# Substitutions in a minibinder against a PTS EIIA type-4 domain

A serine at the start of a helix marks the site on this target, a PTS EIIA type-4 domain-containing protein from Gemmatimonadota. A 70-residue minibinder lays its strands across that helix and the neighboring loops.

Target: MTGGNDTMHDNGNESSAGTDPTISEEGAAAVRGVILTHGGLADGLVDAVARIAGDVEGALVPVSNTGCGPEALMERVTSAVGTGPALVFTDLPAGSCALAARVACRDPGLRRVLFGVNLPMLLDFVFHRNLPLDELVDRLVFHGRSAIQAYPPSSAIHGHHPPAR

Starting binder: MREYLVSFKDANGNKVEALVAVDDDGEPYILTYAVWDEDGNSIDVVLDESDIPEELRREIREALEEKLAQ

Modelled complex:
Amino acid sequence: MTGGNDTMHDNGNESSAGTDPTISEEGAAAVRGVILTHGGLADGLVDAVARIAGDVEGALVPVSNTGCGPEALMERVTSAVGTGPALVFTDLPAGSCALAARVACRDPGLRRVLFGVNLPMLLDFVFHRNLPLDELVDRLVFHGRSAIQAYPPSSAIHGHHPPAR
Amino acid sequence: MREYLVSFKDANGNKVEALVAVDDDGEPYILTYAVWDEDGNSIDVVLDESDIPEELRREIREALEEKLAQ
Repeated sequence: MTGGNDTMHDNGNESSAGTDPTISEEGAAAVRGVILTHGGLADGLVDAVARIAGDVEGALVPVSNTGCGPEALMERVTSAVGTGPALVFTDLPAGSCALAARVACRDPGLRRVLFGVNLPMLLDFVFHRNLPLDELVDRLVFHGRSAIQAYPPSSAIHGHHPPAR
Repeated sequence: MREYLVSFKDANGNKVEALVAVDDDGEPYILTYAVWDEDGNSIDVVLDESDIPEELRREIREALEEKLAQ
């Protein structure tokens, strides 16, 4: 006789389950970085980041085009980017690394490419990779470019022109 | 804008892949390309689109036209 009362709670209202997987990525899968370069450069960049910023496990995945034909390279890049949000950093804006990166990043809401990687860009990335993807990209481009400077600046090298009369 | 990946062998037997953008006006633009020798080594990198050898540019356009005709 008594088993019916607690069933008065309408449990069906949680039918879609508020914890459903369709909202699993709200709030912040941290962006993964894939460094895609010629030779040993990707490994060297990851090593340099680790020495400066400490262990950034899971943030940066190095990939080299060494010994890779186009299919093998694409498989490595696809595996490295995974299924969540990612940035692919390439050494050059053209060639096999850039080609593979562009192909891997055809969904700009999930993946973007940054060509011409440098160490300052990667340092900024590892500390800010929780930002929304588009904001992160704009930030990294700005900081990567800002780090590229000459000393003395070119205006200071042009010969000193004594004051006229 | 649509992007197409085209593949072919050049006159030297090297494999070429090129990524080509085609906008709504149908004008193709080569985003980048890569060349692999018979040993699988990536060769030939041109950083400026204007420096792409004219014969290679022609071959890429022909490969794109074949792909679009499918």

All structures and binding effects here are computed, and only experiments could confirm them. Each step alters the incumbent, the best design so far.

## W36L

Does W36L undermine what the incumbent does well? Yes, predicted binding falls sharply. On the binder's third strand, W36 hydrogen-bonds to the target's C68 backbone and rests against G69, P70 and S96. Leucine lacks both the broad ring and its hydrogen-bond donor, which may explain why the variant cannot be placed reliably.

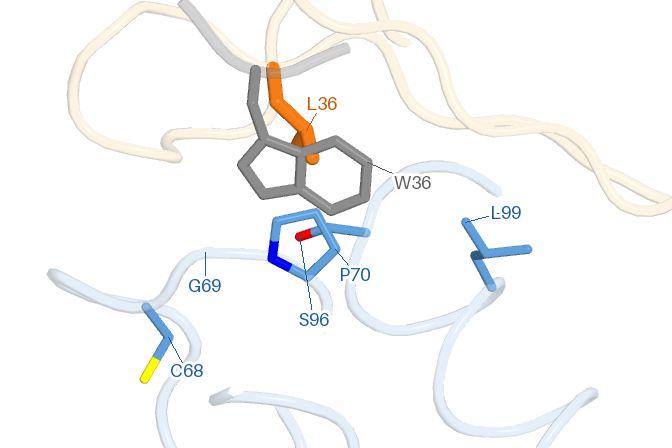
W36L beside target C68, G69, P70, S96 and L99, with the old side chain gray, the new one orange and target residues blue. Only one of the repeated predictions is pictured each time, with dashes for its possible hydrogen bonds; the text counts only contacts that most of the models share.

## A34N

How should A34N rank against the incumbent? Below it in predicted binding. The third-strand alanine lies against target S96. Asparagine adds contact with G95 and a hydrogen bond to the S96 backbone, and binder V45 reaches G95, but binder S42 loses its bond to S96. The larger side chain may crowd this spot.

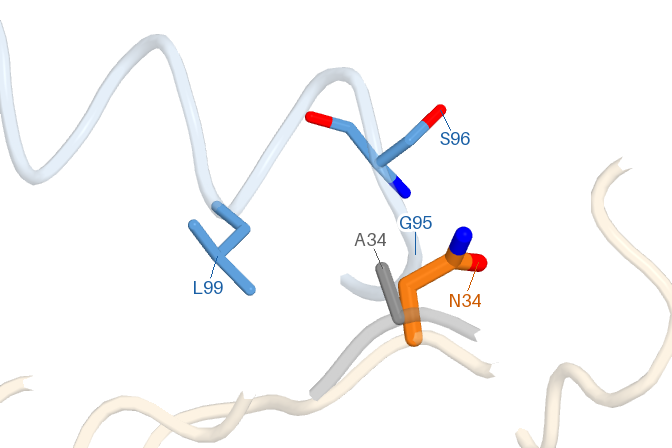
A34N with target G95, S96 and L99.

## S42I

Might S42I be expected to bind more poorly? No, binding should be similar. This loop position trades its hydrogen bond with target S96 for contact with N65, apparently an even exchange. The incumbent stays.

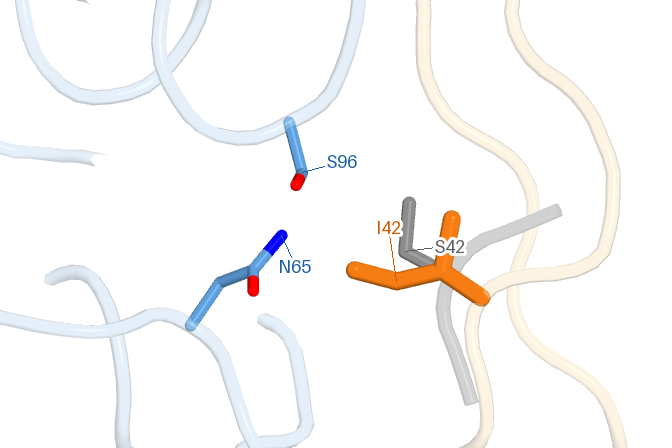
S42I with target N65 and S96.

## A18N

Does A18N weaken the incumbent's hold? Yes, according to the prediction. A18, on the second strand, only grazes target L99, yet asparagine leaves the binding arrangement uncertain. So slight a contact does not explain the loss.

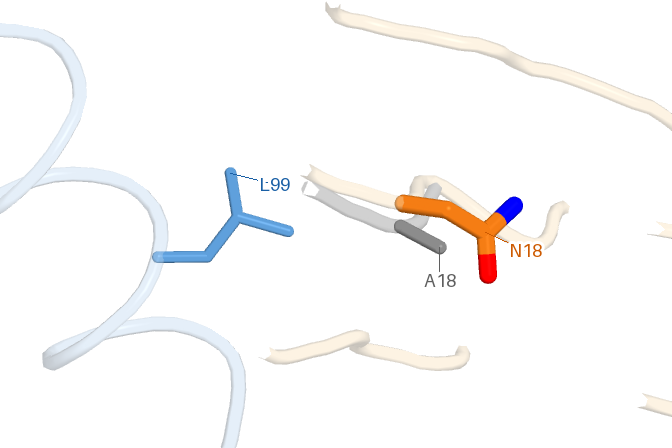
A18N with target L99.

## A18Y

Where should A18Y rank? Far below the incumbent in predicted binding, again without a dependable placement. Alanine's marginal contact with target L99 offers little to lose, so the bulky ring may instead disturb the binder's own structure.

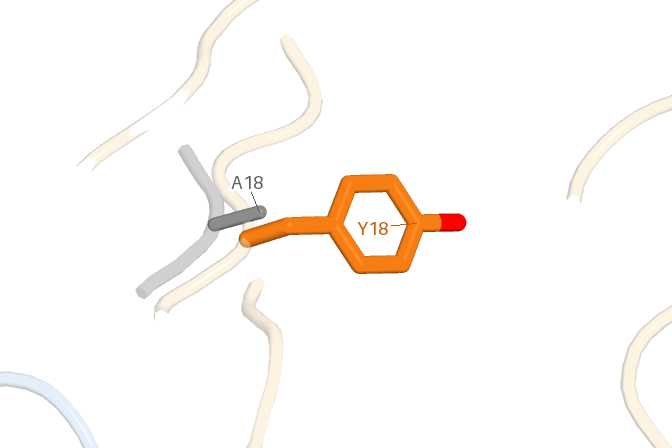
A18Y, with no target residue near enough to draw.

## T32V

Is poorer binding expected from T32V? No, it should bind better. On the third strand, threonine hydrogen-bonds to the target's G95 backbone and touches L99. Valine gives up that bond but nestles among A94, A98, L99 and R102, while binder A34 gains contact with L99. A methyl seems to suit this largely nonpolar patch better than a hydroxyl. T32V is carried forward.

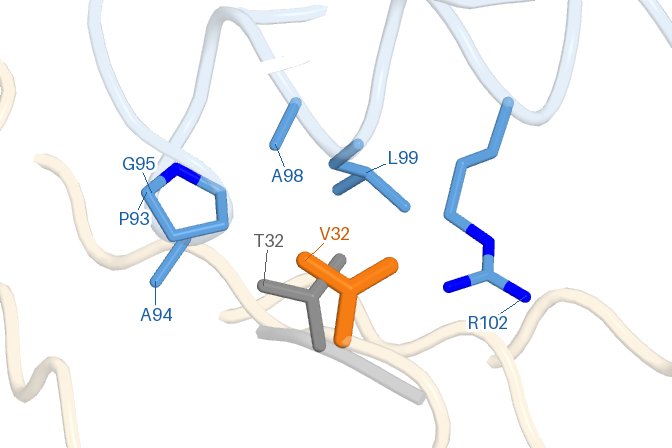
T32V with target P93, A94, G95, A98, L99 and R102.

## L31F

Does L31F undercut the incumbent? Yes, predicted binding declines. The third-strand leucine now only brushes target R102, and phenylalanine makes fuller contact with it. Aromatic rings often pair well with arginine, so the contacts leave this result unexplained.

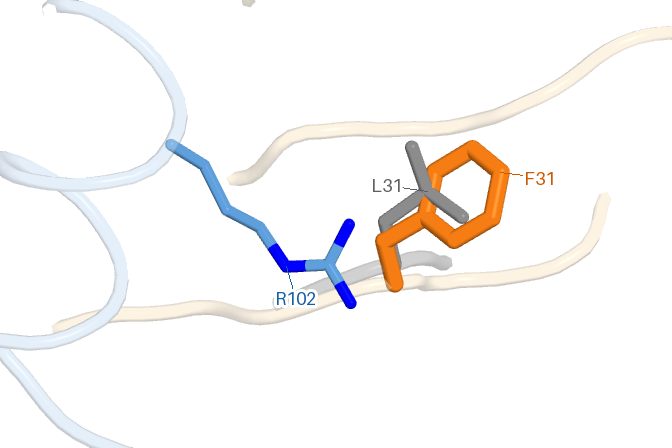
L31F with target R102.

## A34P

How should A34P compare with the incumbent? Its predicted binding is far weaker. Alanine now fits against target G95, S96 and L99, whereas the proline variant has no trustworthy position. Proline lacks a backbone NH and probably distorts the strand.

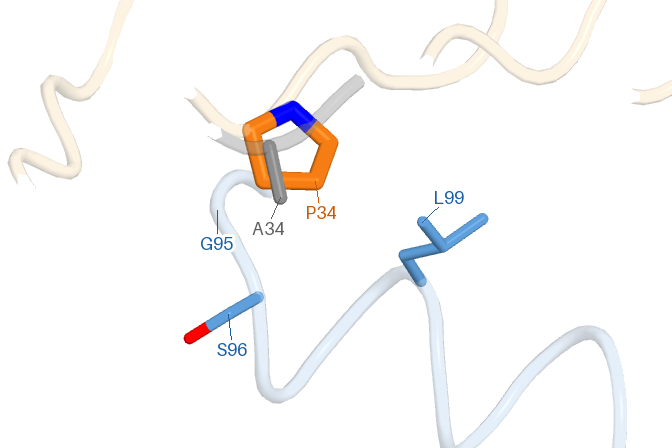
A34P with target G95, S96 and L99.

## A18P

Might A18P be expected to bind less well? Yes, poorer binding is expected. Alanine's faint touch on target L99 gives way to no consistent contact. Together with asparagine and tyrosine, proline suggests that the second strand needs a small, undisruptive residue here.

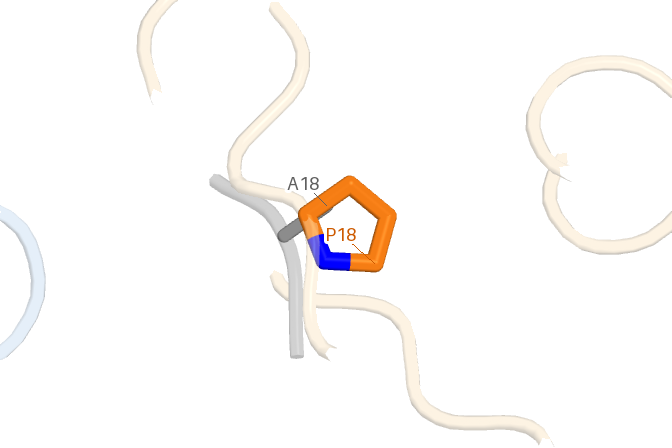
A18P, with no target residue near enough to draw.

## G40E

Does G40E undermine the incumbent's strengths? No, it is predicted to build on them. The loop glycine only skims target C68 and G69, while glutamate settles against G69. No salt bridge appears, so the benefit may come from the added surface contact. G40E joins T32V in the incumbent.

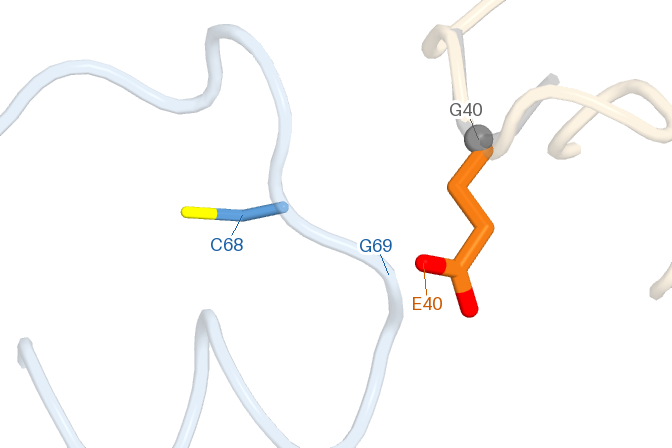
G40E with target C68 and G69.

## Y33E

How should Y33E be ranked? Far below the incumbent in predicted binding. The third-strand tyrosine hardly meets target G95, yet glutamate leaves the complex unresolved. The ring may matter chiefly within the binder.

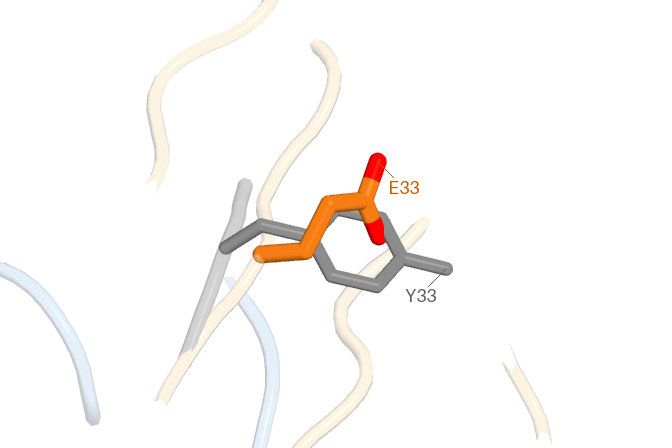
Y33E laid onto the incumbent's pose, with no target residue near enough to draw.

## L19E

Should L19E be expected to bind more poorly? Yes, it should. The second-strand leucine lies against target R102. Glutamate keeps that contact and forms salt bridges with R102 and R106. These may not repay the cost of stripping water from the charges and giving up leucine's nonpolar surface.

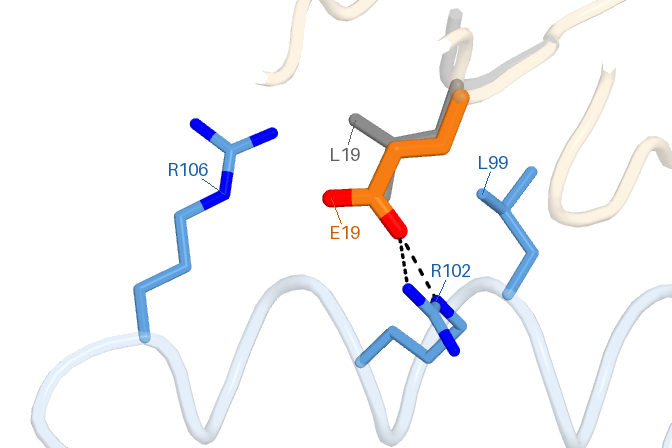
L19E with target L99, R102 and R106.

## Y33G

Does Y33G erode what the incumbent does well? Yes, severely, in the prediction. Glycine grazes target G95 just as tyrosine does, but other contacts shift. Binder L5 gains V103, while binder S42 loses its bond to S96 and L47 leaves L92. As with glutamate, removing the ring plausibly unsettles the structure that positions other side chains.

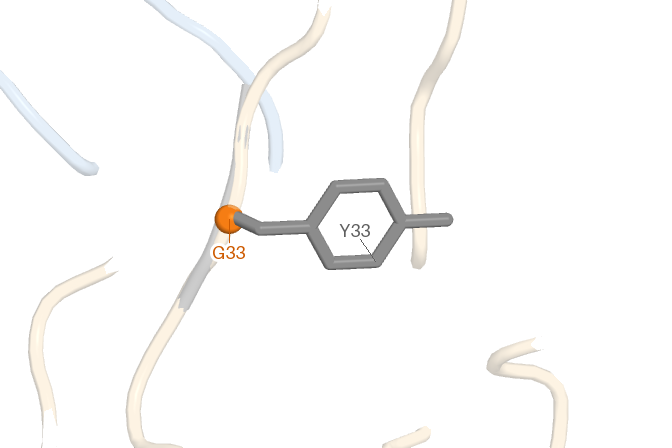
Y33G, with no target residue near enough to draw.

## A34L

Where should A34L stand against the incumbent? Far below it in predicted binding. Alanine's fit against target G95, S96 and L99 is replaced by no credible arrangement. Asparagine, proline and leucine all fare worse here, suggesting room for little more than a methyl.

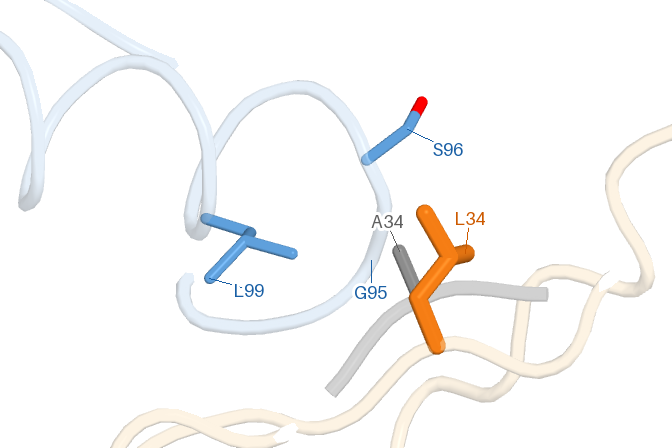
A34L with target G95, S96 and L99.

## S42H

Might S42H bind more poorly? Yes, poorer binding is expected. Histidine keeps the loop's hydrogen bond to target S96, adds bonds to the N65 and C68 backbones, and leans on N65. However, binder A34 loses contact with G95 and L99, so accommodating the ring may lift the neighboring strand.

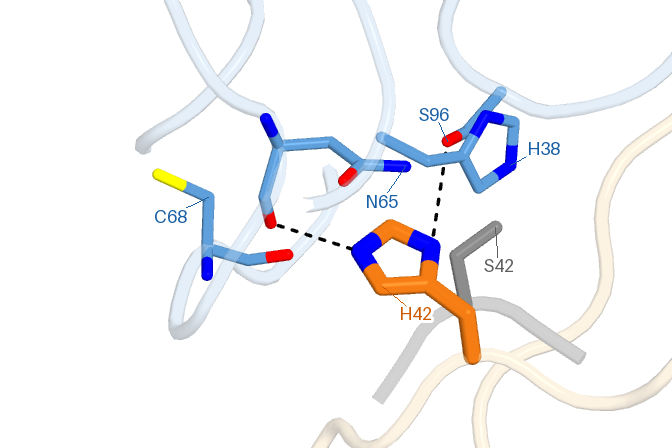
S42H with target H38, N65, C68 and S96.

## S42E

Does S42E compromise the incumbent? No, predicted binding improves. Where serine bonds only to target S96, glutamate hydrogen-bonds to H38, N65 and S96, including the S96 backbone, and lies against G95 and S96. Binder A34 loses L99 and V45 loses A94, but A34 keeps G95. A flexible carboxylate probably suits this cluster of donors at the helix's amino end better than serine, isoleucine or histidine. S42E is carried forward.

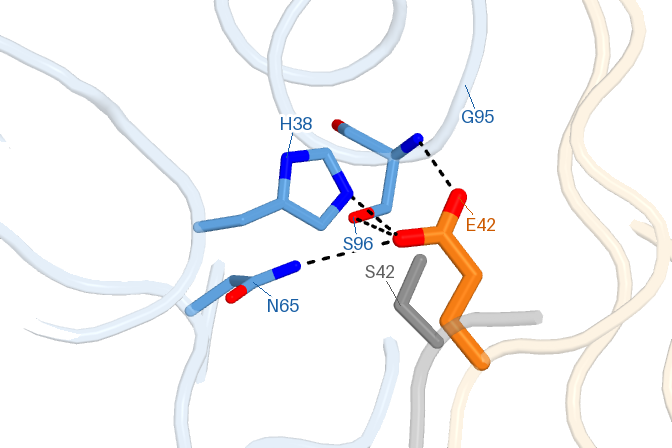
S42E with target H38, N65, G95 and S96.

## K15R

How should K15R rank? Level with the incumbent in predicted binding. Both residues reach from the second strand to target P70, and arginine adds a salt bridge with E71. That pairing may be too exposed to contribute much, and lysine stays.

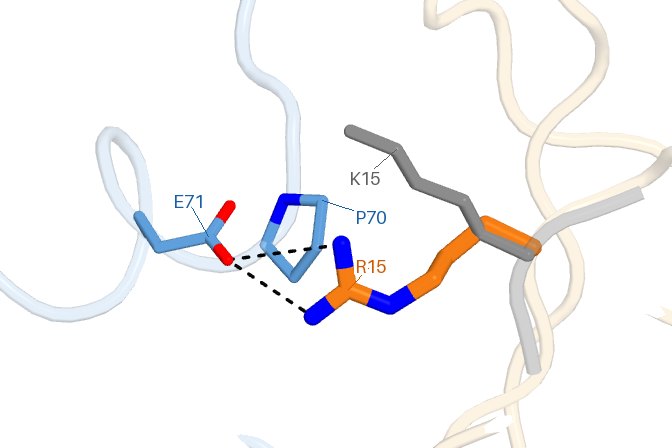
K15R with target P70 and E71.

## What this target wants

The best design combines T32V, G40E and S42E. It is predicted to bind far better than the start, with a confidently modelled interface.

Final binder: MREYLVSFKDANGNKVEALVAVDDDGEPYILVYAVWDEDENEIDVVLDESDIPEELRREIREALEEKLAQ

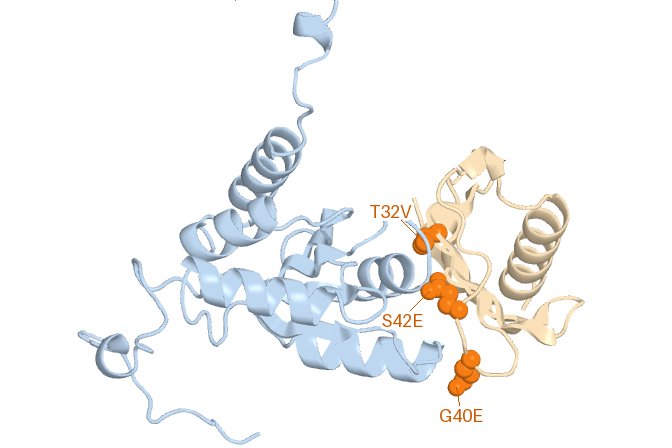
The final complex, with the target pale blue, the binder pale orange and side chains that differ from the start as orange spheres.

The predictions favor close fit along the binder's third strand: valine at 32 against target A94, A98, L99 and R102, a small alanine at 34 over G95 and S96, and tryptophan at 36 beside C68, G69 and P70. In the following loop, they favor glutamate at 42 to engage target H38, N65 and S96, and glutamate at 40 to cover G69. Binder E40 and E17 both lie near the target's like-charged E71, a possible cost that remains untested.

Toward the edges, the predictions prefer leucine at binder positions 19 and 31 near target R102, and accept lysine or arginine at 15 against P70. They disfavor bulk at 34, proline in the strands, and replacing binder A18 or Y33, although both scarcely meet the target. Extra salt bridges or hydrogen bonds alone do not assure better predicted binding, and seem most useful when the surrounding fit largely survives.